Student: The target is the ParE toxin of a Mesorhizobium type II toxin-antitoxin system: MSRRVRFRPAARVDLRELYLYIADHASPAVAVAYVRRIRVACEKLEFMSRRGQPRDDLGYGIRTLPFEGRATIVYRIDDIGVQIARVFPAGRDYSSKDIPDET

The starting design is a 92-residue minibinder: DASASDKELVVTEGNVVLTMKRDGKDVTTTLKVNGEVAETFNLKQFKAHAGFAKSWVDDDNMEDMSEEEKAVTIALVELYKLYEKYIAPLLQ

Here is the predicted structure of the unmutated complex.
Amino acid sequence: MSRRVRFRPAARVDLRELYLYIADHASPAVAVAYVRRIRVACEKLEFMSRRGQPRDDLGYGIRTLPFEGRATIVYRIDDIGVQIARVFPAGRDYSSKDIPDET
Amino acid sequence: DASASDKELVVTEGNVVLTMKRDGKDVTTTLKVNGEVAETFNLKQFKAHAGFAKSWVDDDNMEDMSEEEKAVTIALVELYKLYEKYIAPLLQ
């Protein structure tokens, strides 16, 4: 049980903002379901961590994975598992400055 | 730590204080950290934040949170339970 998927603070903020947006524009039930599907997709990266596009320009070991046309999961593979760095809304421009190093 | 009435709910978790006040049908929640107001929510916003917080608690995903993040998350969930018991029935 030493390996797992972890969410960085910035990714938790991103998920909260996605939740709030969907809850406001559809319903809390739709928002919970969507955020839960994102979390499931993130957890699968423990086993399929290389499926995302390598993005070393964004940082060491960074990969991106689109999700349902609405979000991009930005994550890093390290020695102990997968860190979810950000979850951006689809179509959002971003750079290495938008993906803070975690310590 | 909590106090509750039909007009005011207060939840304290470490350095975090959530206060919900009801004035008729108007409900406002204030988040304070170290005695300073960090955020104010209307009822819709509060419910959404509490729902999101509850998803992290239910899935046991809090181990990577800072102590302050944990405190806010726990306090939101606790305040929602008090809201359901003491304030929600008065808004129906």

How does it sit?

Tutor: Every structure and effect here is predicted, and none is measured. In the binder's first helix, Lys44 pairs with target Asp24, His49 rests on Leu20, Phe52 on Leu15, Arg16 and Tyr19, and Trp56 on Phe7, Arg12 and Leu15. Acidic binder residues meet target arginines: Asp59 pairs with Arg36 and Arg39, Glu63 and Asp64 in the following loop with Arg4, and Glu69 in the second helix with Arg12.

Student: Would ordering Trp56Met give me a better binder?

Tutor: Yes, a better one is predicted. Methionine gives up the tryptophan's packing and only grazes target Arg39. Binder Ser55 and Asp59 lose their bonds to Arg39, and Met65 leaves Arg12. However, binder Asn61 now hydrogen-bonds to Arg39, and Asp64 to the target backbone at Phe7. Removing the bulky ring may let the loop settle. This becomes the baseline.

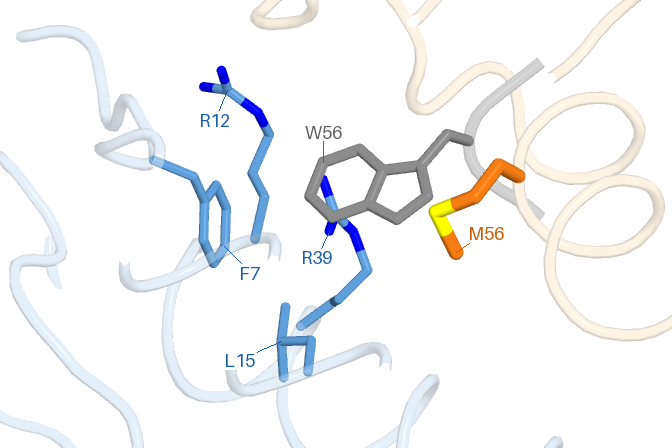
Trp56Met with target Phe7, Arg12, Leu15 and Arg39, showing the old side chain in gray, the new in orange and target residues in blue. The close-ups each come from a single predicted structure, whose polar contacts are dashed; the discussion ignores those that don't recur across predictions.

Student: I'm tempted to drop Ser66Gln from the panel. Would I miss a better binder?

Tutor: No, drop it; predicted binding declines. Either loop residue only brushes target Arg12, and binder Glu69 even gains packing there, so the contacts don't explain the decline.

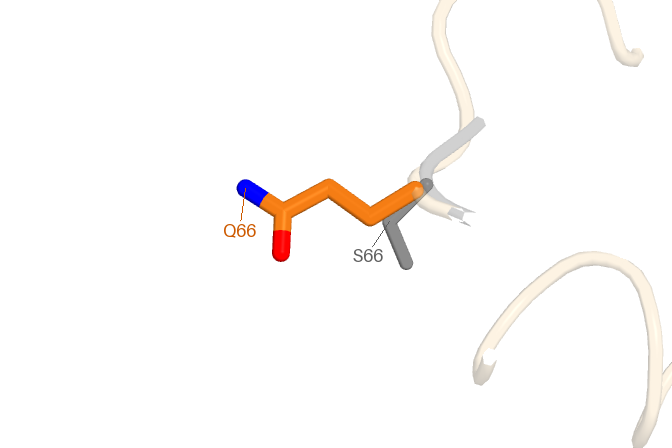
Ser66Gln, with no target residue close enough to draw.

Student: Is Asp59Asn deleterious to binding?

Tutor: Yes, severely so in the prediction, which finds no reliable placement for the binder. The aspartate, on the first helix, packs against target Arg36 and forms a salt bridge with it. Asparagine has a similar shape but no charge, suggesting that the charge matters.

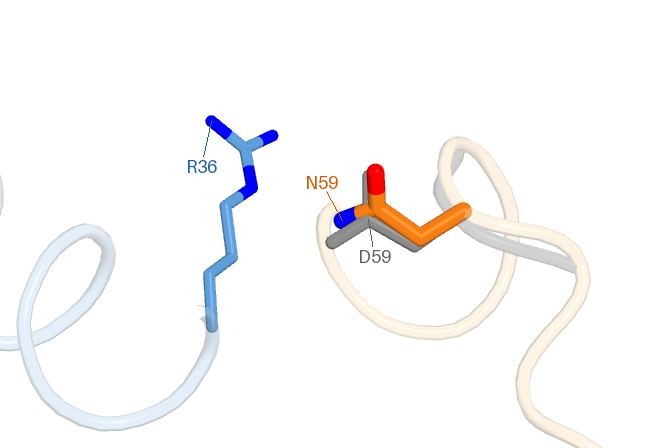
Asp59Asn overlaid on the earlier design's pose, with target Arg36.

Student: Would Glu69Asp be an upgrade?

Tutor: No, it is predicted to be far worse, and its position on the target becomes uncertain. Aspartate keeps the charge but is one carbon shorter, perhaps too short to bridge from the second helix to target Arg12.

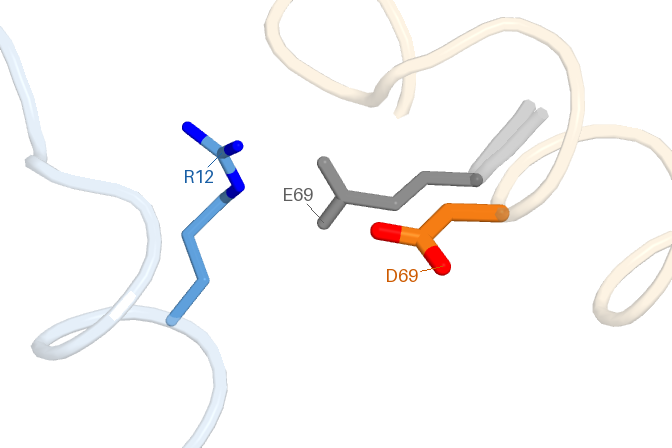
Glu69Asp with target Arg12.

Student: If I skip Asp59Glu, do I lose a better binder?

Tutor: No, predicted binding falls sharply, and no convincing complex emerges. The charge survives, but the extra carbon may misplace it for the salt bridge with target Arg36.

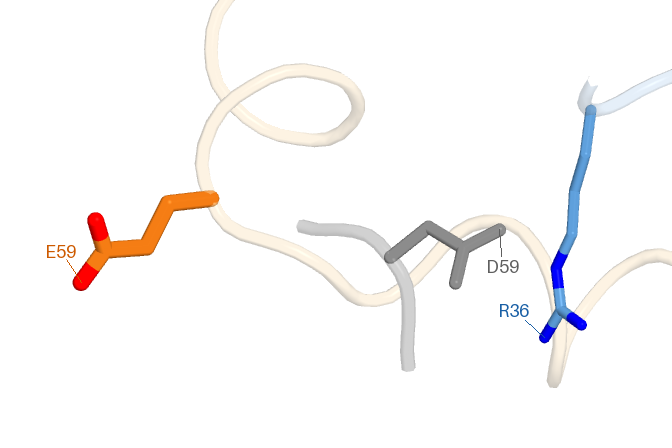
Asp59Glu overlaid on the earlier design's pose, with target Arg36.

Student: Does Met56Gln harm binding?

Tutor: No, it is predicted to help. Like methionine, glutamine only skims target Arg39, but binder Glu63 and Asp64 gain salt bridges to Arg3, and Asp64 packs against Phe7. A polar amide may suit these charged surroundings, though the new contacts are indirect. Gln56 joins the baseline.

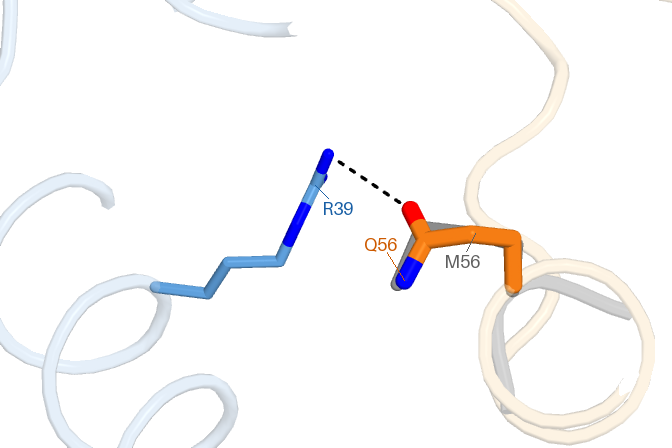
Met56Gln with target Arg39.

Student: Would ordering Glu63Lys improve on that?

Tutor: No, expect a much worse binder. The loop's salt bridge to target Arg3 disappears, and lysine makes only glancing contact with Arg4, Val5 and Glu43. Binder Asp59 loses its bridge to Arg36, and Asp64 lets go of Arg3 and Phe7. The target's arginines probably repel the added positive charge.

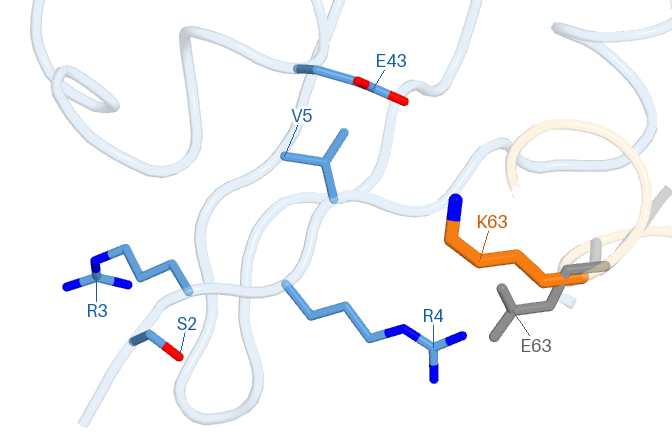
Glu63Lys with target Arg3, Arg4, Val5 and Glu43.

Student: Would leaving out Ser55Glu cost me a better binder?

Tutor: No, computed binding drops steeply. Serine, on the first helix, hardly reaches target Val32, whereas glutamate packs on it and pairs with Arg36. Yet binder Asp64 loses Arg3 and Phe7. A new salt bridge may be a poor trade if it shifts the loop.

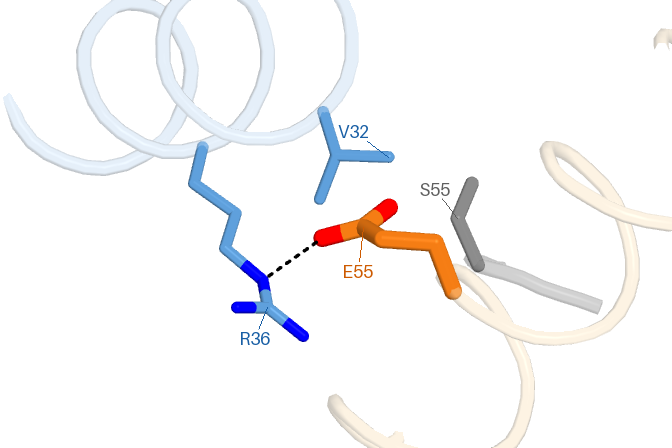
Ser55Glu with target Val32 and Arg36.

Student: Is Gly51Ser deleterious?

Tutor: Yes, strongly, by prediction, leaving no trustworthy binding arrangement. This glycine in the first helix lightly touches target Tyr19, and there may be no room for even a small side chain.

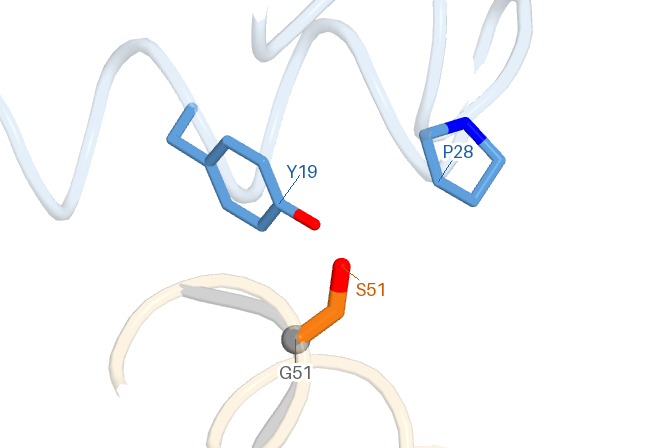
Gly51Ser overlaid on the earlier design's pose, with target Tyr19 and Pro28.

Student: Would Asp59Trp give me a better binder?

Tutor: No, a worse one is predicted. The ring spreads across target Val32, Val35, Arg36 and Arg39, and binder His49 regains Leu20. But the Arg36 salt bridge goes, as do those from binder Glu63 and Asp64 to Arg3. Broader packing seems to compensate only partly.

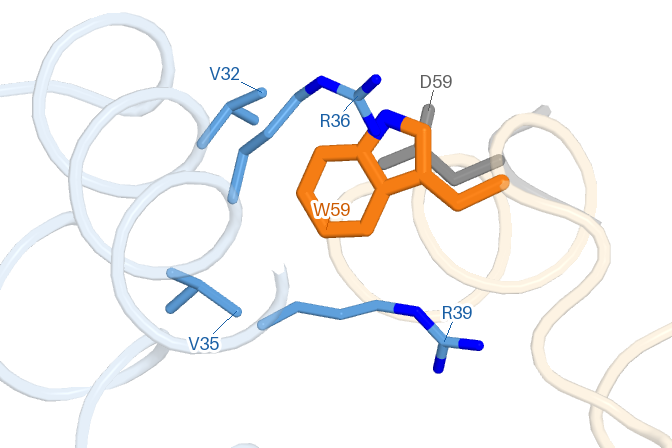
Asp59Trp with target Val32, Val35, Arg36 and Arg39.

Student: Can I drop Phe52Leu without missing an improvement?

Tutor: You can; predicted binding is much poorer, with no dependable fit. The phenylalanine lies against Leu15, Arg16 and Tyr19 on a target helix. Leucine is also hydrophobic, but probably cannot cover that patch as a flat ring does.

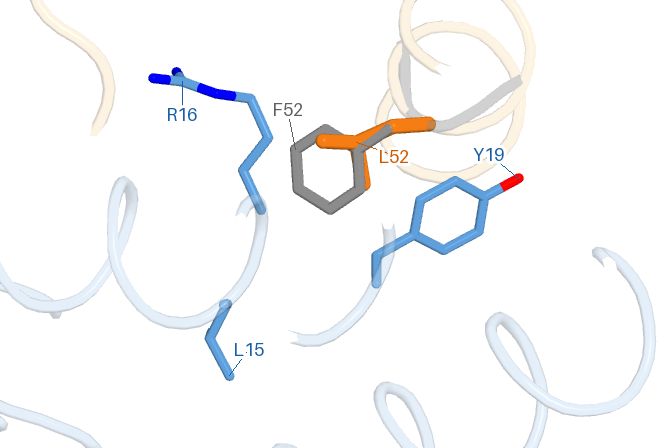
Phe52Leu overlaid on the earlier design's pose, with target Leu15, Arg16 and Tyr19.

Student: Does Ala48Gln hurt binding?

Tutor: Yes, badly in the model, which cannot place the binder with confidence. Alanine, on the first helix, sits at the edge of target Tyr19 and Leu20. A polar amide may be unwelcome beside those largely hydrophobic side chains.

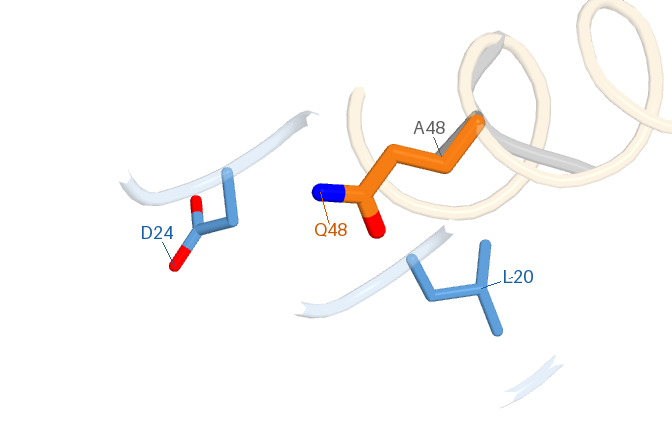
Ala48Gln overlaid on the earlier design's pose, with target Leu20 and Asp24.

Student: Would Asp59Glu be worth ordering now that the baseline carries Gln56?

Tutor: No, it is again predicted to be far worse, with no settled placement. The aspartate still pairs with target Arg36, and the longer acid appears no better suited to that geometry.

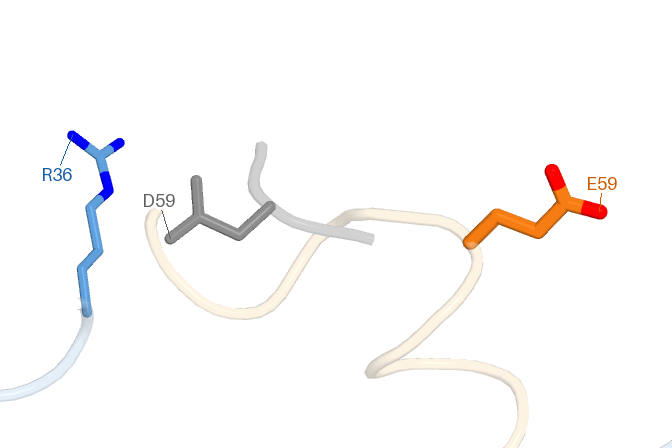
Asp59Glu overlaid on the earlier design's pose, with target Arg36.

Student: I'm tempted to cut Glu63Trp. Would I miss a better binder?

Tutor: Yes, keep it; it is predicted to bind far better. Glutamate offers a salt bridge to target Arg3, while tryptophan packs across Arg3 and the strand residues Val5 and Arg6. Binder Asp60 takes over the pairing with Arg3 and His49 meets Leu20, although Asp64 loses its Arg3 bridge and its packing on Arg6 and Phe7. Arginine's flat head and aliphatic stem make good partners for an aromatic ring, which may explain the gain. Trp63 enters the baseline.

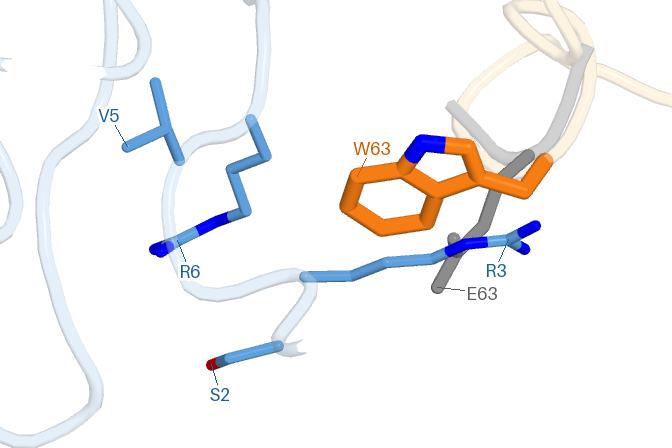
Glu63Trp with target Arg3, Val5 and Arg6.

Student: Is Asp64Ser deleterious?

Tutor: Yes, predicted binding weakens. Serine keeps the hydrogen bond from its own backbone to target Arg12, but loses the aspartate's bond to the Phe7 backbone. Binder Trp63 also slips off Val5 and Arg6, and Asp60 off Arg3, so the aspartate probably anchors the loop.

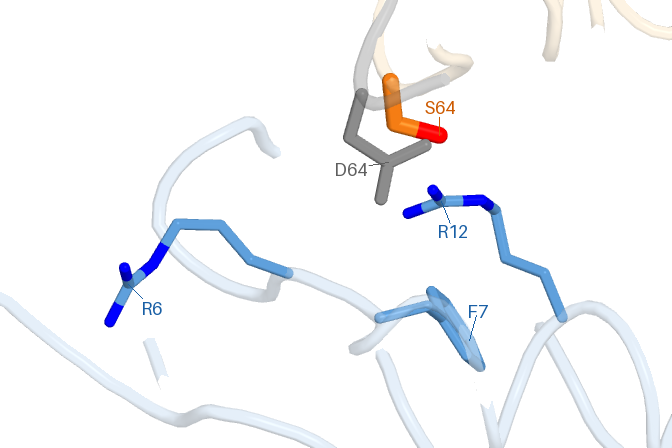
Asp64Ser with target Arg6, Phe7 and Arg12.

Student: Would ordering Phe52Tyr get me further?

Tutor: No, the prediction is an equivalent binder. Tyrosine covers the same target residues, Leu15, Arg16 and Tyr19, although binder Asn61 loses its hydrogen bond to Arg39. The ring seems to be what counts, and the baseline keeps phenylalanine.

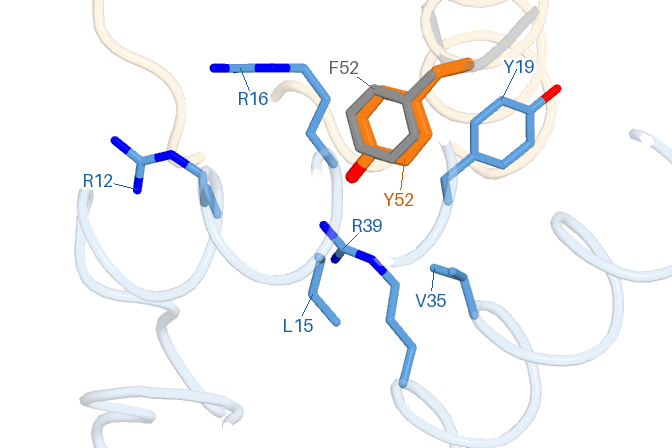
Phe52Tyr with target Leu15, Arg16, Tyr19 and their neighbors.

Student: Would dropping Asp59Leu mean missing a better binder?

Tutor: No, modelled binding declines greatly. Leucine still packs on target Arg36 but cannot form the salt bridge. Binder Ser55 gains Val32 and Asp64 pairs with Arg39, while Gln56 loses the hydrogen bond it makes to Arg39 in the current baseline. Packing alone apparently cannot replace a well-placed charge here.

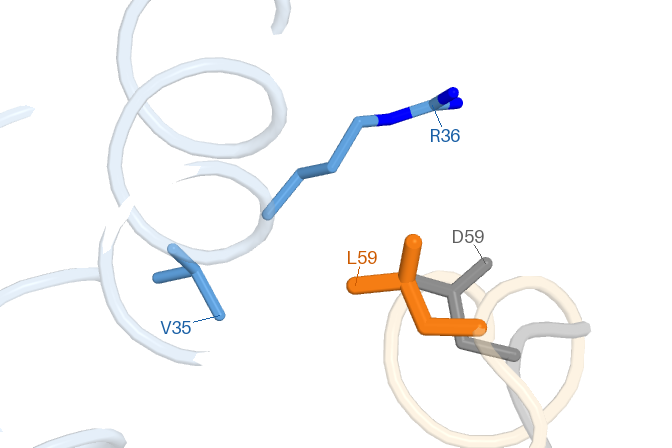
Asp59Leu with target Val35 and Arg36.

Student: Is Glu69Leu harmful to binding?

Tutor: Yes, it is predicted to be very harmful. Glutamate both packs on and pairs with target Arg12, which leucine scarcely reaches. Binder Asn61, Asp64 and Met65 make new contacts with that arginine, but Asp64 loses its backbone bond to it and Trp63 leaves Val5. Together with Glu69Asp, this suggests a need for both charge and length.

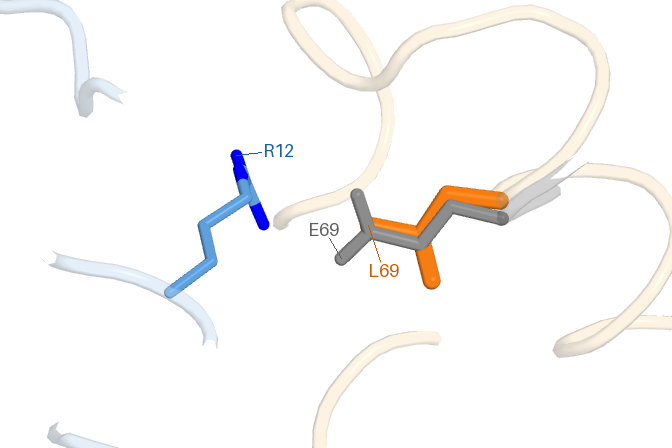
Glu69Leu with target Arg12.

Student: Would Ala48Leu give me a better binder than I have now?

Tutor: No, it is expected to bind about equally. Leucine swaps alanine's faint contact with target Tyr19 and Leu20 for packing on Ala23 and Asp24, while binder Asp60 loses Arg3 and Trp63 loses Val5. These may cancel out, and size alone seems not to explain the glutamine result. The baseline keeps alanine.

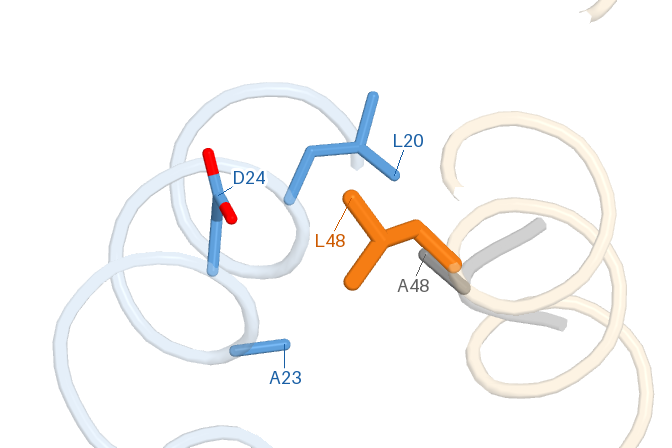
Ala48Leu with target Leu20, Ala23 and Asp24.

Student: Which design comes out best overall?

Tutor: The one carrying Trp56Gln, reached through methionine, and Glu63Trp. It is predicted to bind far better than the start, with a confidently modelled interface: DASASDKELVVTEGNVVLTMKRDGKDVTTTLKVNGEVAETFNLKQFKAHAGFAKSQVDDDNMWDMSEEEKAVTIALVELYKLYEKYIAPLLQ

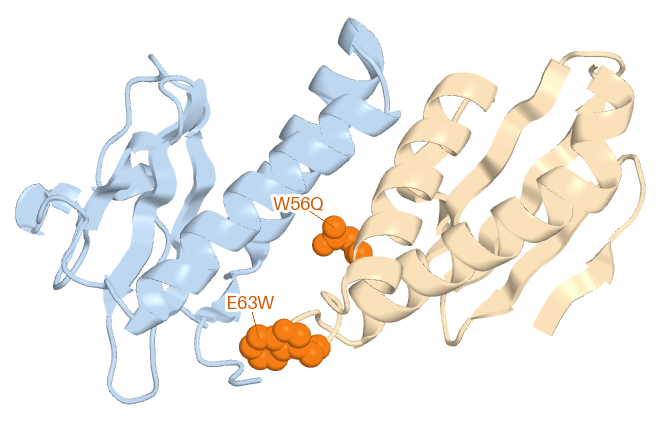
The final complex, with the target pale blue, the binder pale orange and the side chains that differ from the start as orange spheres.

Student: So what does this target want from a binder?

Tutor: The predictions favor aromatic packing and precisely placed acids against its arginine-rich face. On the binder, that means phenylalanine or tyrosine at 52 over target Leu15, Arg16 and Tyr19, and tryptophan at 63 over Arg3, Val5 and Arg6. Aspartate suits 59 for Arg36, glutamate suits 69 for Arg12, and aspartate at 64 holds the Phe7 backbone. Glutamine is preferred at 56, joining Asn61 at target Arg39. Binder Lys44, His49 and Asp60 add contacts with Asp24, Leu20 and Arg3, though no step changes them.

The predictions also favor keeping Gly51, Ser55 and Ser66, with alanine or leucine at 48. They argue against positive charge at 63, losing the ring at 52, and neutralizing or resizing the acids at 59 and 69. An extra contact deserves caution when it comes at the expense of the loop's hold on the target.